# Minibinder designs against an SDR family oxidoreductase

The target is an SDR family NAD(P)-dependent oxidoreductase from Pseudomonadota.

Target sequence: MNASDTSANNGHFRQLEGKVALVTGASSGIGKATAILLAQRGAKVIATARRRAELDEVVAAITAAAGDATSLVVDVTKEDDIAAMVRLAVDTYGKLDIAFNNAGTEGIFAPLVEQNKERFDMVFEPNVRGVFNSMKYEAEVVLKQGF

Starting binder sequence: SSKPEKVVERYRKNLSFTARDPEEFAIVLEGAIEQFAKDYDLEPSEVFEALREEIEKLKEKHGLTEEELQEILDMVAEFVEEQDS

Predicted structure:
């Protein structure tokens, strides 16, 4: 959405009214941009990230633009945190329609020529294990809803 | 590798989502495209064209009809035209 758009009805206004979206990694990068756009289009957004301060900034930006967002500090490598974020969506809004699994350590992706175990584990754990666990719990909610 | 190829690599590595309706898919893709355009200093339309084959794979991955895929593509195309400088 460009800064010069003053129209509330561009044919794309509130397409997601009544929808509930969960966004992991919502405090920066693609997750932040997606969470903001989903809220602009009418979705109720559950934004999750590892650090509260950055997450609070995203929620404040959404709320200042008259969007609806709730947040939870989540480490996607912890199954209990993943379960809690999915339960929050259902408990708060009664459903979950969109799940965007963007949690990871974006920007730490270095060339593999001289990678070491510690650097590999930083990329592997959130990008592979966390995404898998998020999809497992989100699929369970979606299947219960009748997809 | 070129900027468009890096976009495709980042998409494959970092984007996983679940949605149902064409507008849900489209808006998730639009958010990603906007951010990739900024990250790689590309026009949004250049990002969209780089990702076109990956987006078309969503049809099979999510059980979409051809009509639903075309709706997604049309919505994203309209978005990027509005965003291009």
């Amino acid at each position: 959405m460009n800064a010069s758009d003053t129209s509330a009805n561009n044919g794309h206004f509130r397409q997601l009214e009544g929808k509930v979206a969960l966004v992991t990694g919502a405090s920066s990068g693609i997750g932040k941009a997606t969470a903001i756009l989903l809220a602009q289009r009418g979705a109720k957004v559950i934004a999750t990230a590892r650090r509260r301060a950055e997450l609070d900034e995203v929620v404040a930006a959404i709320t200042a633009a008259a969007g609806d967002a709730t947040s939870l500090v989540v480490d996607v490598t912890k199954e209990d945190d993943i379960a809690a974020m999915v339960r929050l969506a259902v408990d708060t809004y009664g459903k979950l329609d969109i799940a965007f699994n963007n949690a990871g350590t974006e920007g730490i992706f270095a060339p593999l020529v001289e990678q070491n175990k510690e650097r590999f584990d930083m990329v592997f754990e959130p990008n592979v294990r966390g995404v898998f666990n998020s999809m497992k719990y989100e699929a369970e909610v979606v299947l219960k809803q009748g997809f | 590798s070129s900027k468009p190829e890096k976009v495709v690599e980042r998409y494959r590595k970092n984007l996983s989502f679940t949605a149902r309706d064409p507008e849900e898919f489209a808006i998730v893709l639009e958010g990603a495209i906007e951010q990739f355009a900024k990250d790689y200093d590309l026009e949004p339309s250049e990002v969209f064209e780089a990702l076109r084959e990956e987006i078309e794979k969503l049809k099979e991955k999510h059980g979409l009809t051809e009509e639903e895929l075309q709706e997604i593509l049309d919505m994203v195309a309209e978005f990027v035209e509005e965003q291009d400088s």

Every structure here is predicted, and every binding outcome is computed from those structures rather than measured.

## Gln35Asn

Is the binder mutation Gln35Asn likely to harm binding? Yes, the predicted harm is large. Gln35, in the binder's second helix, rests against target Gly29 and Ile30. Asparagine keeps the amide but is one carbon shorter, and the binder can no longer be placed reliably, suggesting that reach matters here. The starting design remains the baseline.

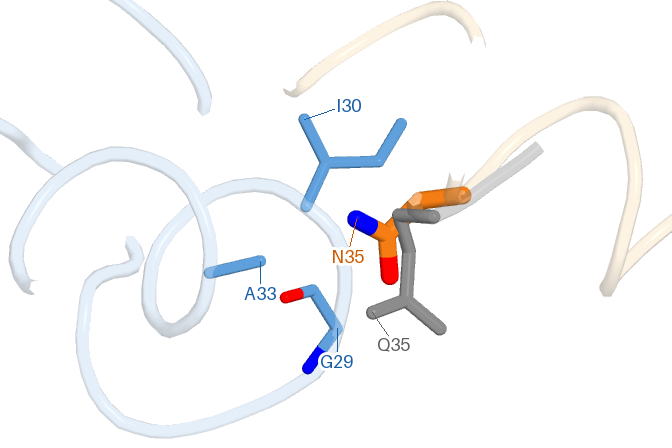
Gln35Asn beside target Gly29, Ile30 and Ala33, with the old side chain gray, the new one orange and target residues blue. Throughout, dashed lines are the polar contacts of just the one model drawn; the text follows the consensus of the predictions, so the two can differ.

## Phe79Tyr

Does Phe79Tyr damage binding? It doesn't; predicted binding is stable. Phe79, in the binder's fourth helix, only grazes target Arg41, and tyrosine adds an equally faint contact with target Leu37. The mutation is not kept.

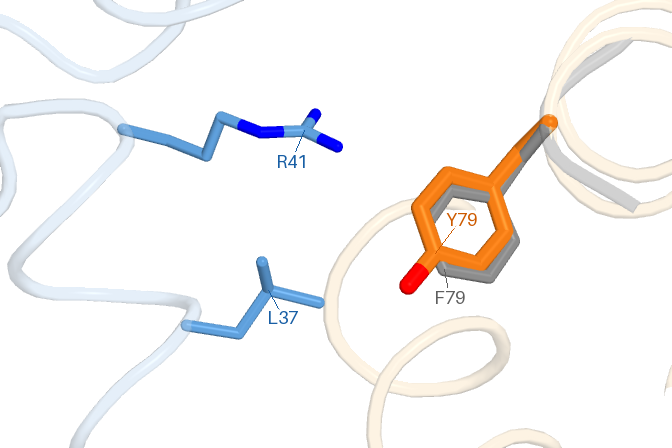
Phe79Tyr near target Leu37 and Arg41, with the old binder laid onto the new pose.

## Gln83Trp

Does Gln83Trp compromise binding relative to the baseline? Yes, it is predicted to. Neither side chain makes a consistent contact with the target, so the contacts do not explain the loss. The binder keeps Gln83.

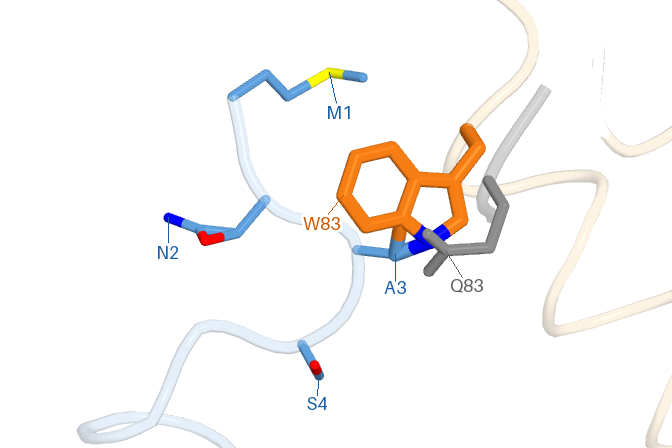
Gln83Trp with target Met1, Asn2, Ala3 and Ser4.

## Phe17Trp/Glu24Trp/Ala32Ser

Does Phe17Trp/Glu24Trp/Ala32Ser make a better binder? No, a far worse one in the prediction. In the baseline, binder Phe17 meets target Phe100, binder Glu24 forms a salt bridge with target Lys19, and binder Ala32 skims target Ile30 and Thr34. The variant finds no dependable binding position and is dropped. Added bulk or the lost charge could be responsible, but the mutations cannot be separated.

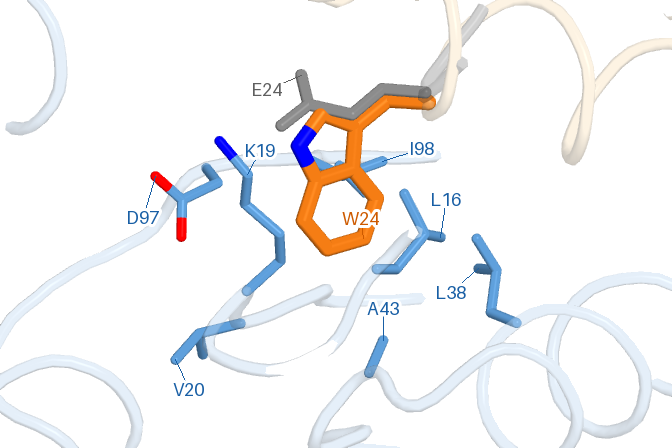
Glu24Trp laid onto the baseline pose, near target Leu16, Lys19, Asp97 and Ile98.

## Arg10Ala/Ala19Val/Glu30Arg

How should Arg10Ala/Ala19Val/Glu30Arg rank against the baseline? Far below it in predicted binding. Binder Arg10 and Glu30 form salt bridges with target Glu106 and Arg41, respectively, while binder Ala19 brushes target Asp97. Removing both bridges and facing one arginine with another may be why the variant's placement becomes uncertain. The baseline stands.

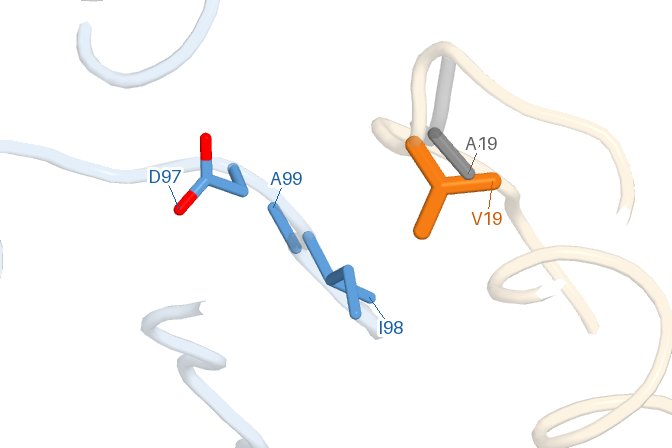
Ala19Val laid onto the baseline pose, near target Asp97, Ile98 and Ala99.

## Phe36Met

Is the interaction likely to be reinforced by Phe36Met? Yes, the predicted gain is large. Both side chains lie against target Ile30, and binder Arg10 now reaches that residue too. Flexible methionine may fit around the branched isoleucine better than a rigid ring does. This design becomes the baseline.

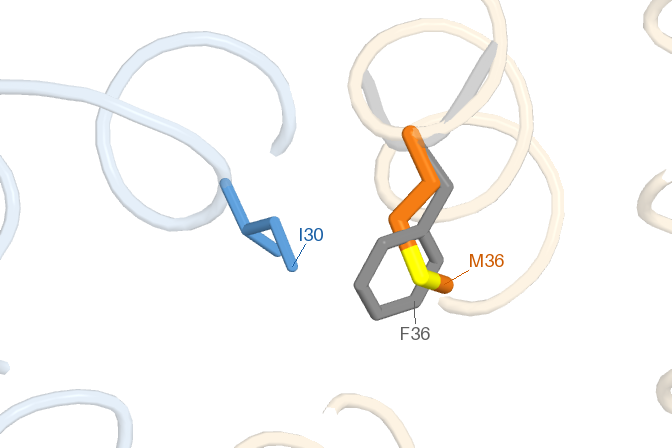
Phe36Met beside target Ile30, with the old binder laid onto the new pose.

## Leu15Ile/Gln35Phe/His62Asn

Is Leu15Ile/Gln35Phe/His62Asn likely to be harmful? Yes, predicted binding falls sharply. Binder position 15 still touches target Ile30 and Phe100, position 35 still meets target Gly29, Ile30 and Ala33, and position 62 has no steady partner either way. Binder Glu23 loses target Gln15, but that hardly explains so large a fall. None of the three is kept.

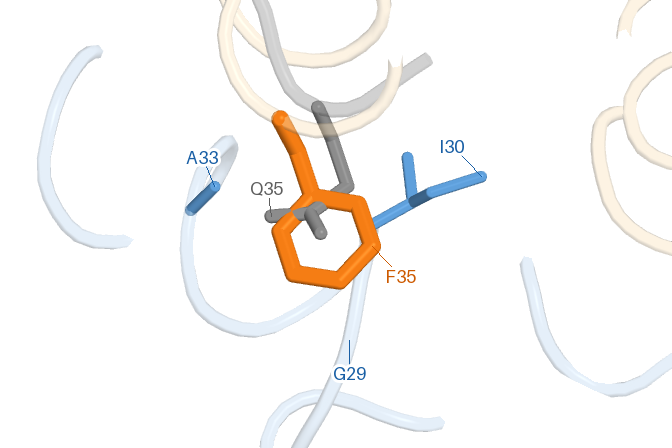
Gln35Phe beside target Gly29, Ile30 and Ala33.

## Arg10Tyr/Thr18Pro/Ile27Val

Does Arg10Tyr/Thr18Pro/Ile27Val damage binding? It does; modelled binding suffers badly. In the baseline, binder Arg10 touches target Ile30, binder Ile27 nestles among target Leu16, Leu37 and Leu38, and binder Thr18 shares a backbone hydrogen bond with target Ala99. The variant has no reliable pose and is discarded. Proline lacks a backbone NH and disrupts strand pairing, making it a plausible but unproven cause.

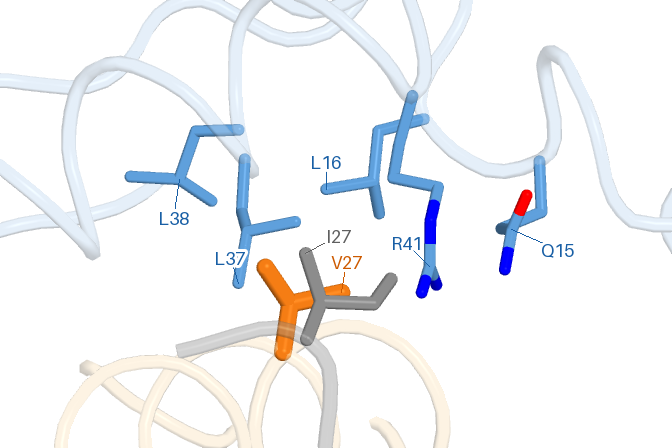
Ile27Val among target Gln15, Leu16, Leu37, Leu38 and Arg41.

## Arg20Pro

Does Arg20Pro compromise binding? Yes, severely, according to the prediction. Binder Arg20 has no lasting target contact in the baseline, yet with proline the complex becomes uncertain. Proline may distort the loop joining the binder's strand to its second helix, both of which meet the target. Arg20 stays.

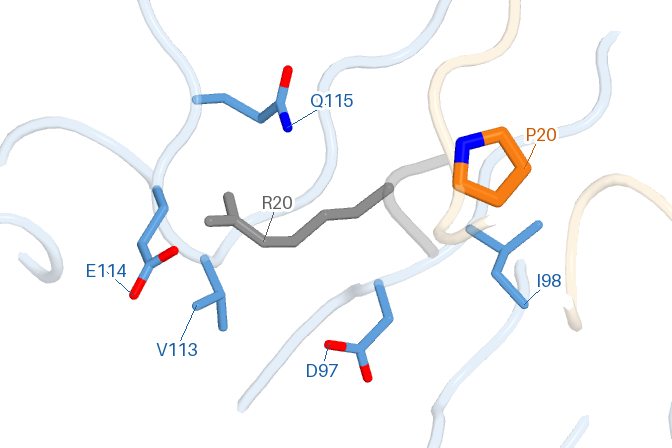
Arg20Pro laid onto the baseline pose, with target Asp97, Ile98 and Glu114.

## Lys13Arg/Thr18Asn/Gly31Asn

Does Lys13Arg/Thr18Asn/Gly31Asn improve the binder? No, it is predicted to be far worse. Binder Lys13 grazes target Glu106, binder Thr18 pairs with target Ala99, and binder Gly31 lightly meets target Ala33, Thr34 and Leu37. No trustworthy pose emerges afterward. Position 31 may lack room for a side chain, though this design does not isolate it. The baseline holds.

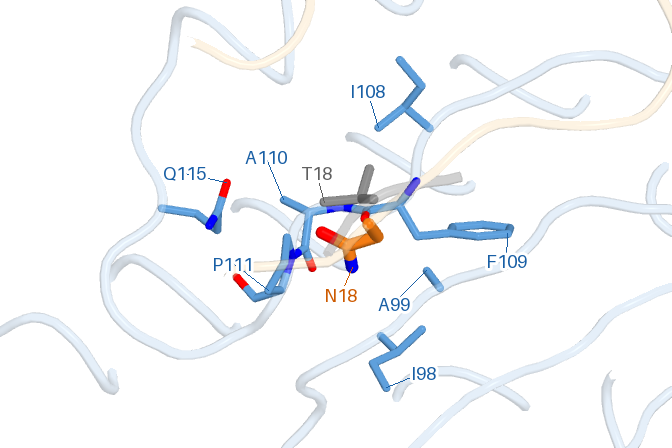
Thr18Asn laid onto the baseline pose, with target Ile98, Ala99 and Pro111.

## Phe17His

Where should Phe17His rank against the baseline? Far below it in computed binding. Histidine still touches target Phe100, but binder Asp21 loses its salt bridge to target Lys19, and binder Glu24 and Leu15 lose packing with target Lys19 and Ile30, respectively. New contacts elsewhere do not compensate. A polar ring probably suits this hydrophobic spot poorly, and the mutation is dropped.

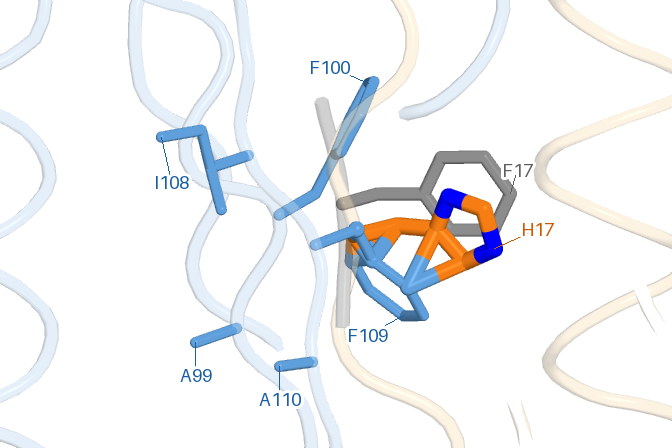
Phe17His with target Ala99, Phe100 and Phe109.

## Thr18Val

Is Thr18Val likely to reinforce the interaction? No, predicted binding is left about as it is. Valine, which favors strands, keeps the backbone bond to target Ala99 and adds packing against that residue and target Val142. However, the pose shifts and binder Leu15 leaves target Ile30, perhaps offsetting the gain. The binder retains Thr18.

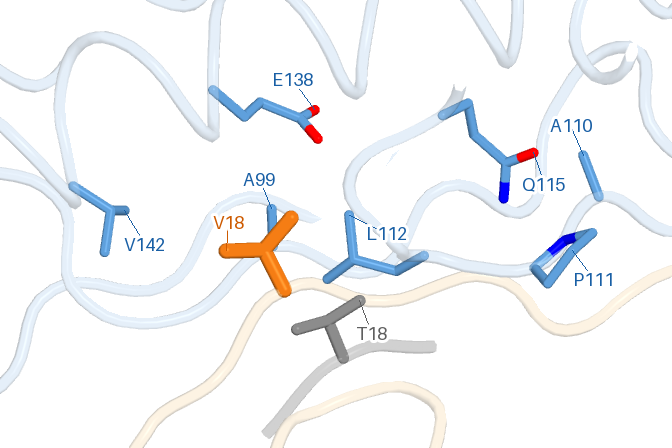
Thr18Val with target Ala99, Pro111 and Val142.

## Arg20Glu/Ile27Glu/Ala32Ile

Is Arg20Glu/Ile27Glu/Ala32Ile likely to hurt binding? Yes, the expected loss is large. Of the three original binder residues, only Ile27 is firmly engaged, in a patch that includes target Leu16, Leu37 and Leu38. Burying a charge there would be costly and may explain why the variant cannot be placed with confidence, although the other mutations could contribute. The baseline is unchanged.

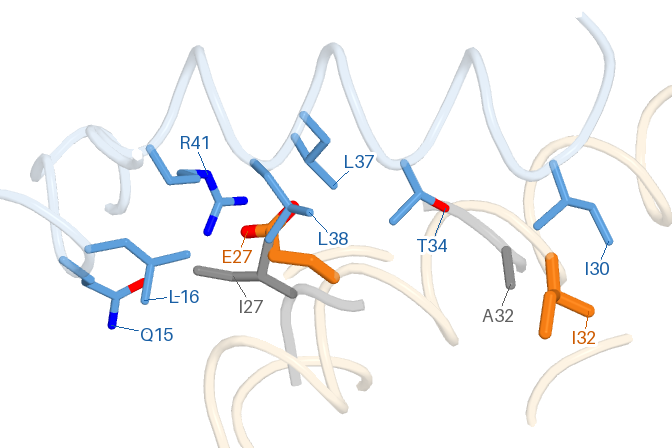
Ile27Glu and Ala32Ile laid onto the baseline pose, near target Leu16, Ile30, Thr34, Leu37 and Leu38.

## Phe79Tyr with Met36 in place

Does Phe79Tyr damage binding now that the binder carries Met36? It doesn't; computed binding again holds steady. Tyrosine brushes target Leu37 and Arg41, where phenylalanine brushes only the latter. The position appears peripheral, and Phe79 stays.

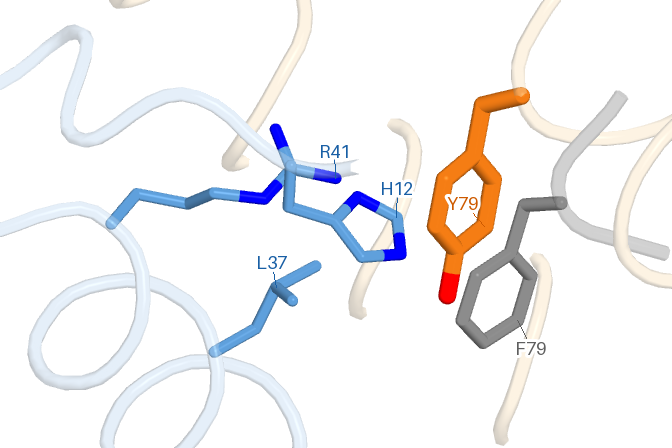
Phe79Tyr with target His12, Leu37 and Arg41.

## Ile27Val

Does Ile27Val alone compromise binding? No, it is a predicted improvement. Valine keeps the contacts with target Gln15, Leu16, Leu37, Leu38 and Arg41, while binder Glu23 gains one with target Leu16. A smaller hydrophobic side chain may let the helix settle more comfortably. This also suggests that valine is not what spoils Arg10Tyr/Thr18Pro/Ile27Val. Val27 joins Met36 in the baseline.

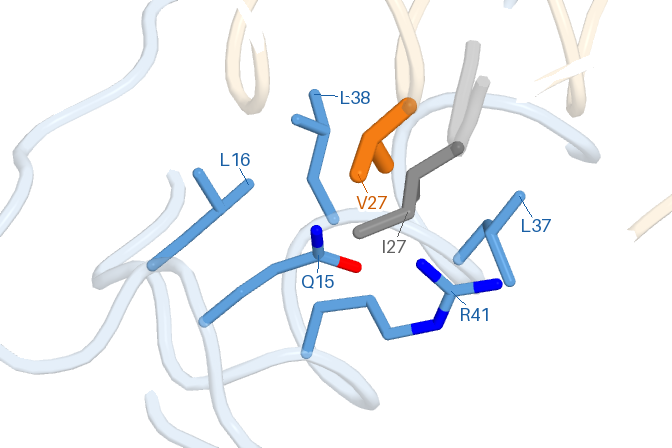
Ile27Val beside target Gln15, Leu16, Leu37, Leu38 and Arg41.

## Val27Gln

Does Val27Gln make a better binder? No, a much worse one as modelled. Glutamine forms a hydrogen bond with target Arg41 but loses target Gln15, Leu37 and Leu38. The pose shifts, and binder Val28 parts from target Thr34. The new bond and contacts gained elsewhere seem a poor exchange for hydrophobic packing. Val27 is retained.

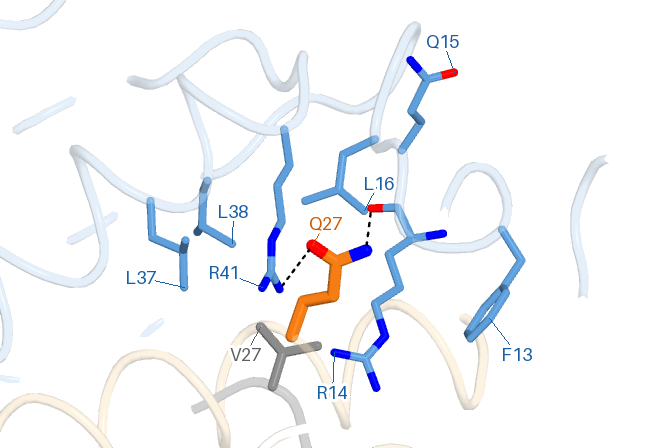
Val27Gln with target Leu16, Leu37, Leu38 and Arg41.

## Ser16Tyr

How should Ser16Tyr rank against the baseline? About level in predicted binding. The backbone hydrogen bond to target Asn101 survives, and tyrosine reaches target Val131, while binder Leu15 loses target Ile30. As at position 18, the backbone may matter more than extra side-chain packing. The binder keeps Ser16.

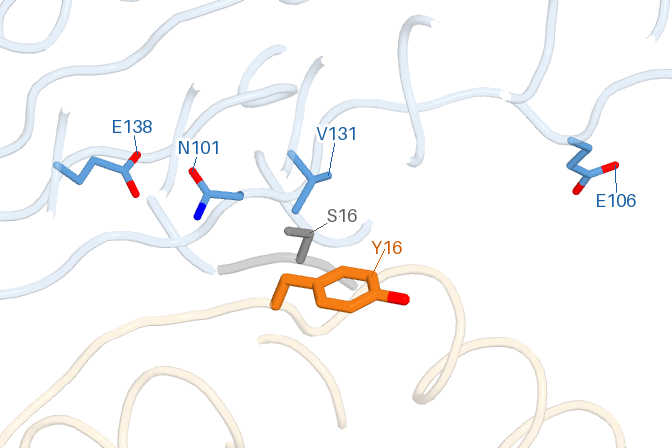
Ser16Tyr with target Asn101, Glu106, Val131 and Glu138.

## Arg10Tyr/Phe17Ile/Ala32Val

Is the interaction likely to be reinforced by Arg10Tyr/Phe17Ile/Ala32Val? Yes, predicted binding improves. Binder Tyr10 and Ile17 preserve contact with target Ile30 and Phe100, respectively, and Val32 presses against both, where alanine only skims the surface. As the pose shifts, binder Val28 gains target Leu38, and binder Leu15 trades target Ile30 for Asn102. Fuller hydrophobic packing is a reasonable explanation, but no single mutation can take the credit. All three are kept.

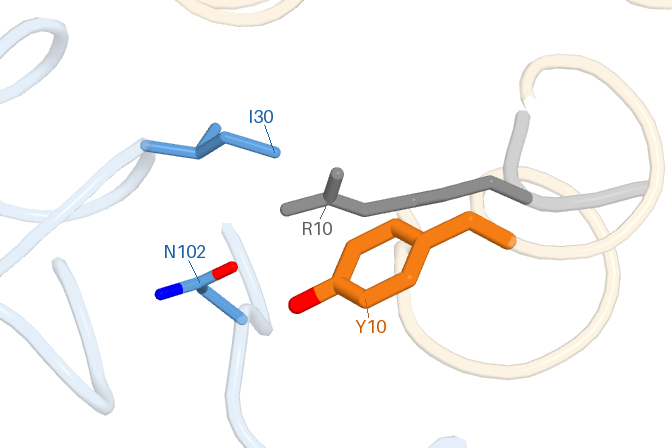
Arg10Tyr beside target Ile30 and Asn102.

## Arg10Tyr/Phe17Ile/Ile27Val/Ala32Val/Phe36Met

The best design overall carries these five mutations. Its predicted interface is confident, and its computed binding ranks far above that of the start.

Final binder sequence: SSKPEKVVEYYRKNLSITARDPEEFAVVLEGVIEQMAKDYDLEPSEVFEALREEIEKLKEKHGLTEEELQEILDMVAEFVEEQDS

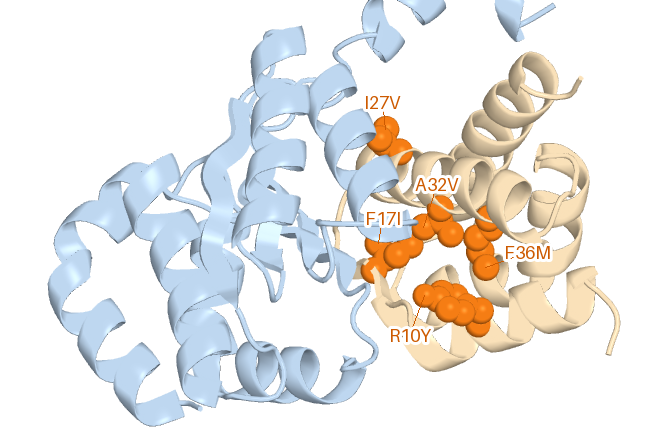
The whole final complex, with the target pale blue, the binder pale orange and side chains that differ from the start as orange spheres.

The predictions favor a binder that pairs a strand with the target's strand and lays a helix across the neighboring hydrophobic surface. Binder positions 16 and 18 supply backbone hydrogen bonds to target Asn101 and Ala99, and tolerate tyrosine and valine, respectively. Between them, position 17 favors a nonpolar side chain against target Phe100.

Along the binder's helix, compact hydrophobic residues fare well: Val27 among the target's leucines and, in the best design, Val28 and Val32 against target Phe100. Around target Ile30, the predictions prefer methionine to phenylalanine at binder position 36, and glutamine to asparagine at 35. Acidic residues complete the interface, with binder Asp21 and Glu24 paired to target Lys19, and binder Glu30 to target Arg41.

The predictions argue against polar side chains at binder positions 17 and 27, proline at 20 and, for unclear reasons, tryptophan at 83. Proline in the strand, added bulk at 31 and loss of the acidic salt bridges also look risky, though that evidence comes from combined mutations.